Substitutions in a helical minibinder directed at NapF

The binder covers a patch of short helices and loops on the ferredoxin-type protein NapF from Rhodobacterales. This surface combines small, largely nonpolar residues (alanines, cysteines and a proline) with three acidic side chains, a serine and an arginine. Nothing here rests on experiment: all structures and outcomes are computed predictions.

Target sequence, possibly one domain of the protein: MELTDDTRLQPSASANRRARNGAFRPPWSTEMRIRHACTSCADCIRSCPEAILVAGPAGTPVVDFSLGACTFCEACAAACDEDVFDLSEPPWQLKAVLQNTCLLHQGVTCRSCTDVCEISALRFDLHSGPVGQVKVDATRCNGCGACLSMCPVSAITLQTILPKEKAMA

Starting binder, 74 residues: SPSPYERERARELERSLRRMRRLVRVLARRPGMSKEDILREMLEMLARKRERKGPSEREYRRMLEEIERAVREL

Co-folded model of the target and the binder:
Amino acid sequence: MELTDDTRLQPSASANRRARNGAFRPPWSTEMRIRHACTSCADCIRSCPEAILVAGPAGTPVVDFSLGACTFCEACAAACDEDVFDLSEPPWQLKAVLQNTCLLHQGVTCRSCTDVCEISALRFDLHSGPVGQVKVDATRCNGCGACLSMCPVSAITLQTILPKEKAMA
Amino acid sequence: SPSPYERERARELERSLRRMRRLVRVLARRPGMSKEDILREMLEMLARKRERKGPSEREYRRMLEEIERAVREL
Repeated sequence: MELTDDTRLQPSASANRRARNGAFRPPWSTEMRIRHACTSCADCIRSCPEAILVAGPAGTPVVDFSLGACTFCEACAAACDEDVFDLSEPPWQLKAVLQNTCLLHQGVTCRSCTDVCEISALRFDLHSGPVGQVKVDATRCNGCGACLSMCPVSAITLQTILPKEKAMA
Repeated sequence: SPSPYERERARELERSLRRMRRLVRVLARRPGMSKEDILREMLEMLARKRERKGPSEREYRRMLEEIERAVREL
């Protein structure tokens, strides 16, 4: 009962290190389901066409976004014979978060992350900052991770941003 | 009539067959994957699952047939 930390709802200036939560679980999985049902068979890892799933310390699957992005193809869920994945739920609550180390804040033009974002969740705003800024629309972002490896200074992280629940969140 | 145990085994088999069909379609979307490549990957996966899970010979034949059909129908 650790790895998902609700305090990550607040963006953090320290964000780009191997994270307070450390590990990202595959889409449509949860830490609870993995703890209760995963047999560490690695079928999901072998089946990922993007090869972004790797074995974590206990042999259970984690996502390594330095290797690529999730295309939400469902191969991992299809390969798993256990109750680890639930396709009736959203894949995750991961959202891209841009840090102030972005080259645009240094007056250096850059469009790498906005160019790769196929759903236009990261958009260039010419009217902000010294040479423009990237704006992140968290409602459009699906957490695929494509923008992470494109950033030359690692200014983008993925964070779990939980939806606000009925005033109890 | 089949026992409750036999009915549950049949439902598990049907779920597995559906997952295999889905995985074949997912692999077919990869660039550079021929039908032969897809079949090879699916059969390797089935062999690993057979070692771990020990399906009956009948269930294994059904899984093999489903993989071959799904690849053929791509």

In the first helix of the starting binder, L23 rests on target A75 and A79, and V26 on target C73 and A75. Binder R19 and R22 both lie against target A78 and form salt bridges with D81 and E74, respectively. In the following loop, binder R30 meets target P49. From the second helix, R48, K49 and R52 all pair with target D43, and K49 also reaches D81. Each candidate is built on and compared with the reference, the best design up to that point.

1. With R19M and R48H, the predicted complex seems far more loosely bound. In the reference, binder R19 pairs with target D81 and hydrogen bonds to the C80 backbone, while binder R48 pairs with target D43 and lies against the like-charged R46. The candidate cannot be placed reliably on the target. Methionine is uncharged and histidine mostly so, making lost salt bridges a likely cause, though the two effects cannot be separated. The starting design remains the reference.

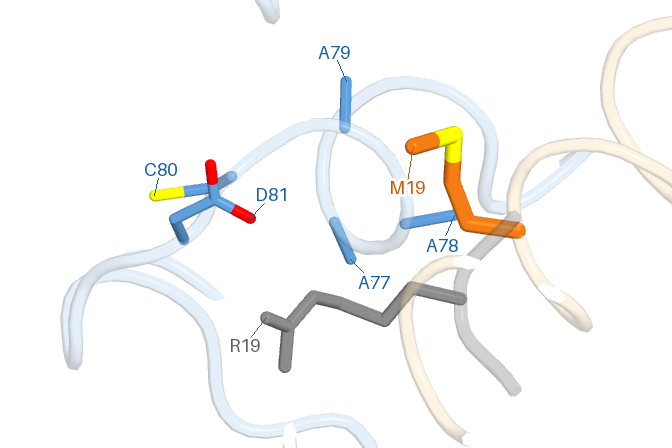
R19M near target A78, C80 and D81, with the old side chain in gray, the new one in orange and target residues in blue. Throughout, dashed lines are the polar contacts of just the one model drawn; a bond that most other predictions lack is treated as absent in the text.

2. For R25L and V26I, the predicted binding verdict is strongly favorable. Position 25, in the binder's first helix, makes no lasting target contact with either side chain. Next to it, I26 keeps the valine's contacts with target C73 and A75 and adds E74. Isoleucine is branched like valine but one carbon larger, so it may fill this site more completely, although this candidate alone cannot assign the credit. Both substitutions enter the reference.

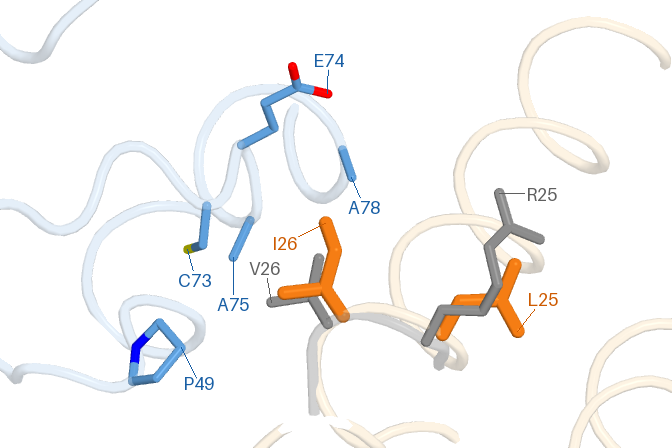
V26I and R25L, with target P49, C73, E74, A75 and A78.

3. With L23A in place, the binder is predicted to fall far short of the reference. Binder L23 spans target A75, A78 and A79, whereas the alanine candidate has no dependable binding mode. Because the target's alanines project so little, the binder probably has to supply the bulk that closes the gap, and a methyl group offers too little. L23 is retained.

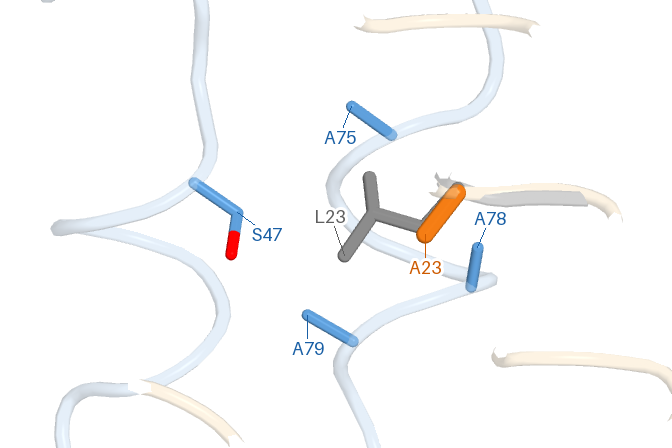
L23A overlaid on the earlier design's pose, beside target S47, A75, A78 and A79.

4. L23E counts as a heavy loss for predicted binding. The leucine's contacts with the three target alanines again give way to an uncertain placement. Glutamate has the reach that alanine lacks, but it would bring a carboxylate against methyl groups on an already acidic surface. This suggests that the site needs nonpolar character as well as size. The reference is unchanged.

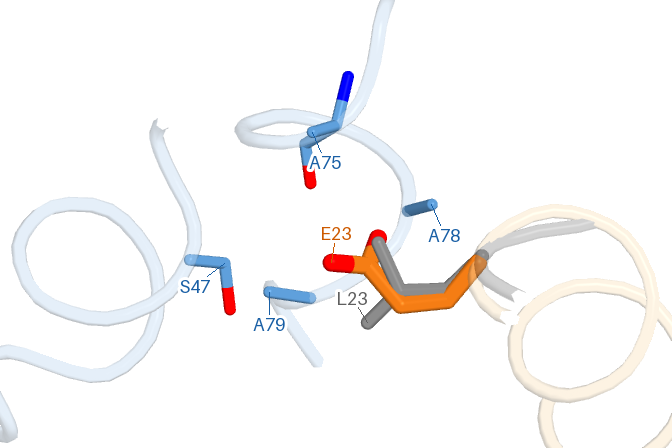
L23E overlaid on the earlier design's pose, with target S47, A75, A78 and A79.

5. Taken alone, the I26V variant is expected to bind much less tightly than the reference. The restored valine touches target P49, C73 and A75 but gives up E74, and binder R30 loses its hydrogen bond to the target P49 backbone. Since binder L25 is still present, this reversal isolates position 26 and points to isoleucine as the main source of the gain in candidate 2. I26 stays.

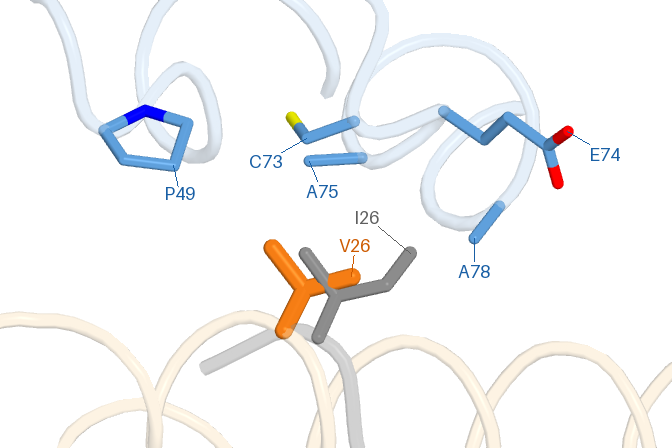
I26V beside target P49, C73, E74 and A75.

6. R18E yields a better predicted binder. Neither arginine nor glutamate at this first-helix position holds a contact with the target, so the contacts do not explain the gain. One possibility is that an acidic residue eases charge repulsion within this arginine-rich helix. R18E joins R25L and V26I in the reference.

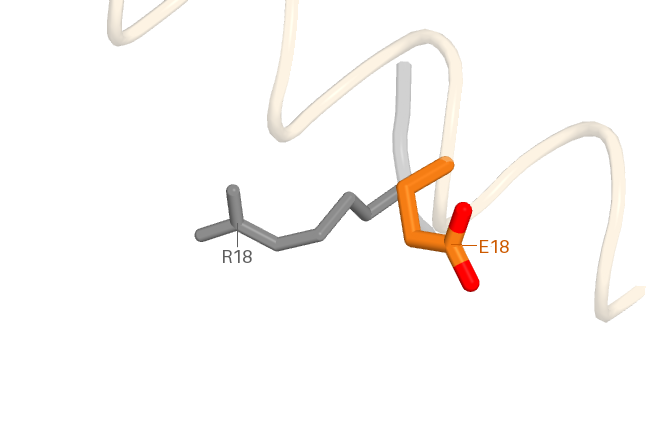
R18E on the binder, with no target residue near enough to be shown.

7. With R19Y and E41W, the modelled complex appears much more weakly held together. In the reference, binder R19 engages target A78, C80 and D81, while binder E41, in the second helix, has no regular partner on the target. No convincing arrangement emerges for the candidate. Tyrosine cannot replace the salt bridge to D81, which makes R19Y the likelier cause, but an effect of the bulky tryptophan is not excluded. Neither substitution is kept.

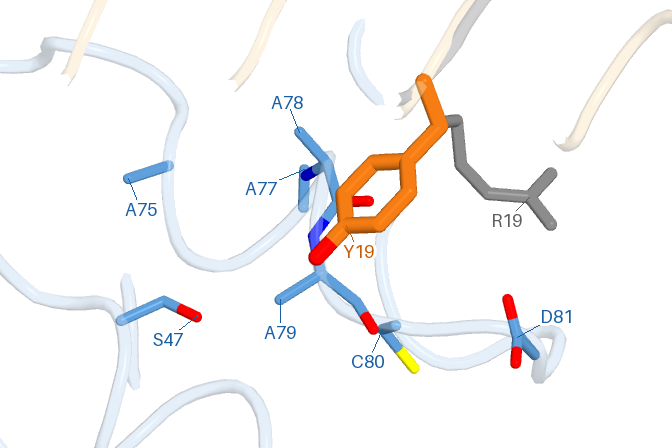
R19Y superimposed on the earlier design's pose, near target A78, A79, C80 and D81.

8. For L23P, the computed verdict on binding is strongly unfavorable. Binder L23 now lies against target S47 as well as A75, A78 and A79, and the proline candidate cannot be positioned with confidence. Proline has less reach and lacks the amide hydrogen needed for regular helical bonding, so it may both remove packing and distort the first helix. The reference keeps its leucine.

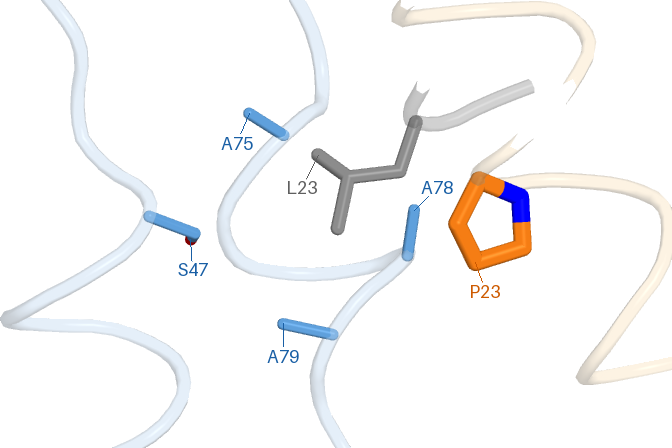
L23P with target S47, A75, A78 and A79.

9. With L43R and P55L in place, the binder is predicted to outperform the reference. Binder positions 43, in the second helix, and 55, in a loop, make no persistent target contact before or after. Elsewhere, binder S16 gains a hydrogen bond to target D81, and binder M45 settles against target D43. A small adjustment in how the helices sit could account for this, but neither substitution can be credited individually. Both are carried forward.

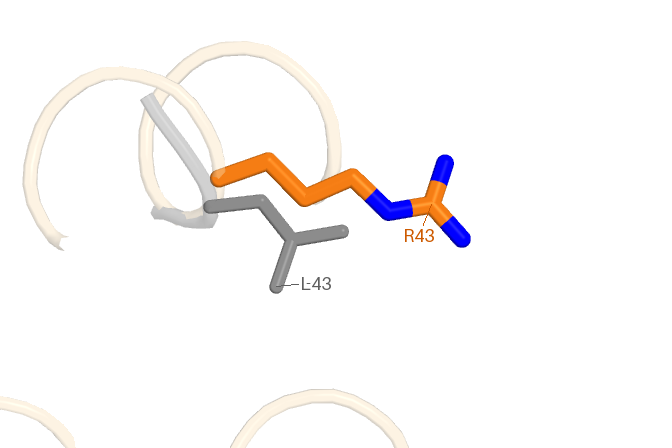
L43R on the binder, with no target residue within drawing distance.

10. R19K with K53E amounts to a major setback for predicted binding. Binder R19 and the second-helix residue K53 both form salt bridges with target D81 in the reference, and the candidate finds no well-defined position. Lysine preserves the charge at 19 but lacks arginine's broad hydrogen-bonding group, while glutamate at 53 would face D81 with a like charge. Either could be responsible, and both are discarded.

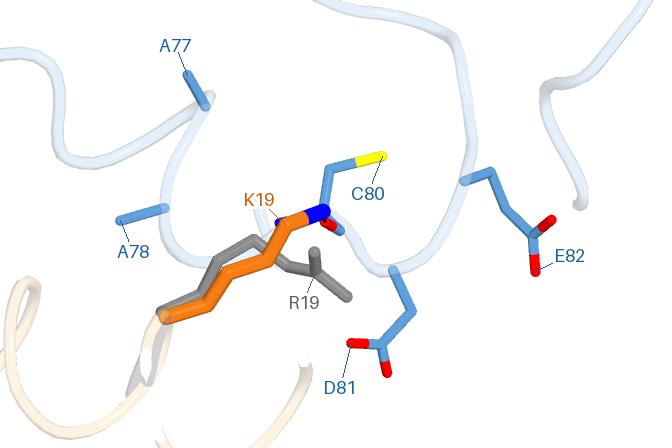
R19K near target A77, A78, C80, D81 and E82.

11. The variant carrying R52N and K53Y is expected to bind far less tightly than the reference. Binder R52 rests on target C41 and pairs with D43, and its neighbor K53 pairs with target D81. The candidate's placement is too uncertain to assign new contacts. Removing two positive charges plausibly loosens the second helix from both aspartates at once. The reference stands.

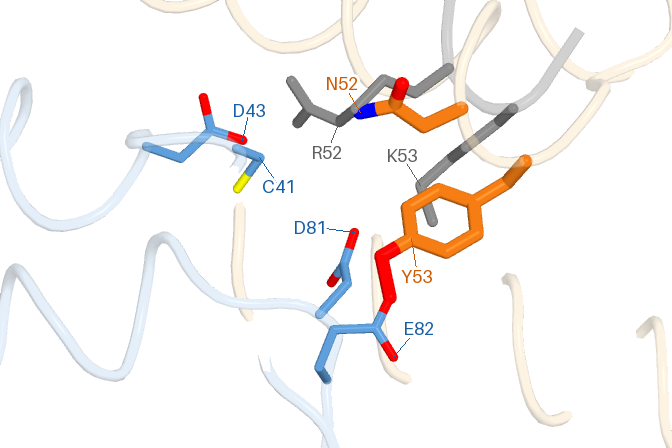
R52N and K53Y, with target C41, D43, D81 and E82.

12. R30Y with R52Q gives a worse predicted binder. In the binder's loop, Y30 still lies against target P49 and exchanges the arginine's hydrogen bond to that backbone for bonds to target E50 and T71. Binder Q52 only grazes target C41, and the salt bridge to D43 is gone. The tyrosine's new bonds apparently do not offset these losses, although its effect alone is unknown. Neither substitution is adopted.

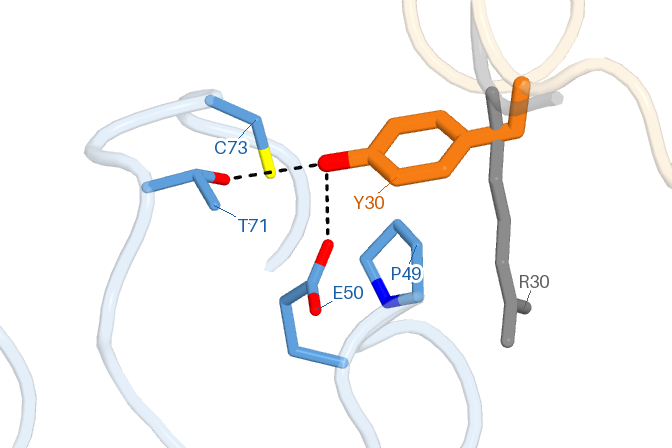
R30Y beside target P49, E50, T71 and C73.

13. With R19Q and R30Q, the computed complex seems far less tightly bound. Binder Q19 hydrogen bonds to the target backbone at A77 and C80, but loses the D81 salt bridge and the packing against A78 and D81. Binder Q30 stays on target P49 without bonding to its backbone. Glutamine thus preserves some contact at both sites, and the result suggests that arginine's charge or reach matters at one or both. The two arginines remain.

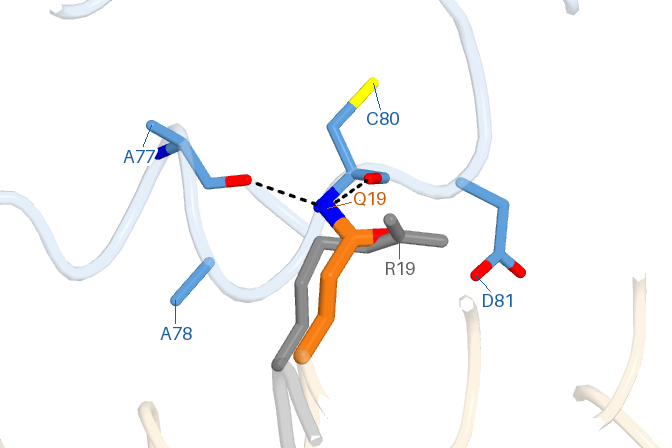
R19Q with target A77, A78, C80 and D81.

14. For L23R and R48K, the predicted effect on binding is highly unfavorable. In the reference, binder L23 covers target S47 and the three alanines, and binder R48 pairs with target D43. The candidate has no reliable bound arrangement. Lysine retains the charge at 48, whereas arginine brings a charge into the nonpolar site at 23. The earlier leucine replacements make L23R the more probable cause, without clearing R48K. Both are dropped.

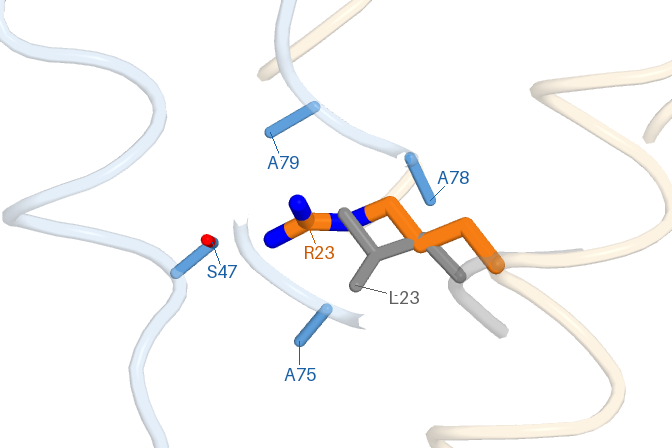
L23R near target S47, A75, A78 and A79.

15. With E41D in place, the binder roughly matches the reference in predicted binding. Binder E41 makes only a glancing contact with target R46, and the shorter aspartate makes no consistent one. The charge is conserved, and the marginal contact seems to contribute little. The reference keeps E41.

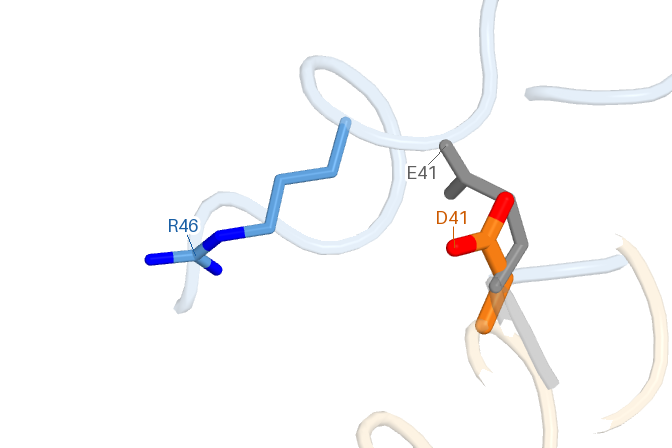
E41D on the binder, with target R46.

16. K49R with K53Y rates as a large loss for predicted binding. Binder R49 preserves the lysine's salt bridges with target D43 and D81 and its hydrogen bond to the A79 backbone, but no longer packs against D81. Binder Y53 offers D81 a hydrogen bond in place of a salt bridge. A poorer fit and less positive charge around this aspartate may explain the decline, though the share of each substitution is unresolved. Neither is retained.

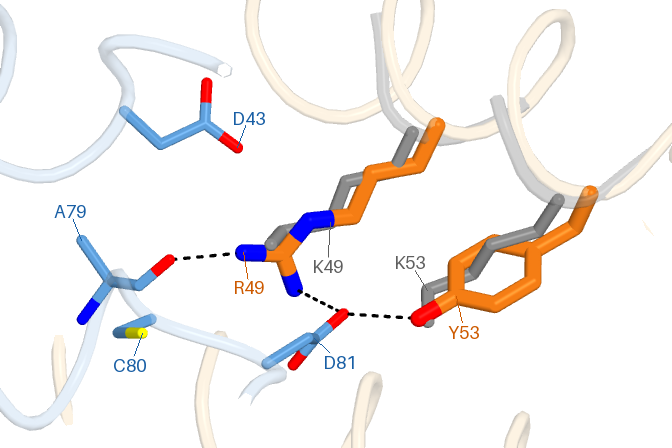
K49R and K53Y, with target D43, A79, C80 and D81.

The best design overall is candidate 9, which carries R18E, R25L, V26I, L43R and P55L. It is predicted to bind far better than the starting design, and its interface is modelled with confidence.

Final binder: SPSPYERERARELERSLERMRRLVLILARRPGMSKEDILREMREMLARKRERKGLSEREYRRMLEEIERAVREL

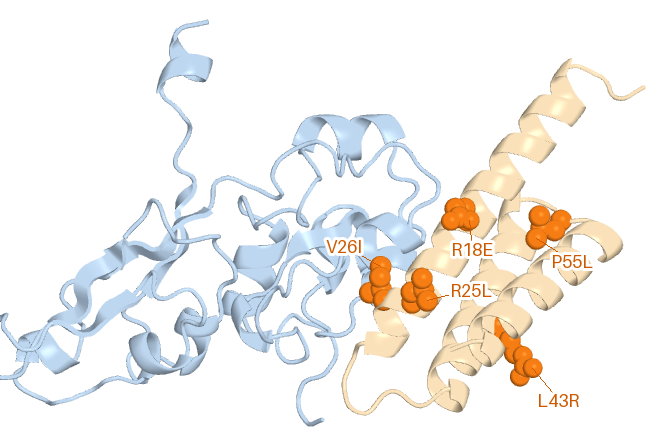
The whole final complex, with the target in pale blue, the binder in pale orange and side chains that differ from the start as orange spheres.

The predictions favor a binder that lays nonpolar side chains on the target's alanine-rich patch and meets the nearby acids with positive charge. The clearest evidence, from single substitutions, concerns the binder's first helix. Leucine at 23 covers target S47, A75, A78 and A79, and isoleucine at 26 covers C73, E74 and A75. Alanine, glutamate or proline at 23, and valine at 26, are all strongly disfavored.

Support for the charged contacts comes from paired substitutions and is less specific to each position. The favored arrangement directs binder R19, K49 and K53 toward target D81, binder R48, K49 and R52 toward target D43, and binder R30 toward the backbone of target P49. Binder R22 pairs with target E74, and binder S16 and M45 add further contacts, but these three are untested. Positions outside the contact surface leave room for improvement. Within it, the predictions argue against neutralizing or reversing the basic residues, and for caution even in exchanging lysine and arginine.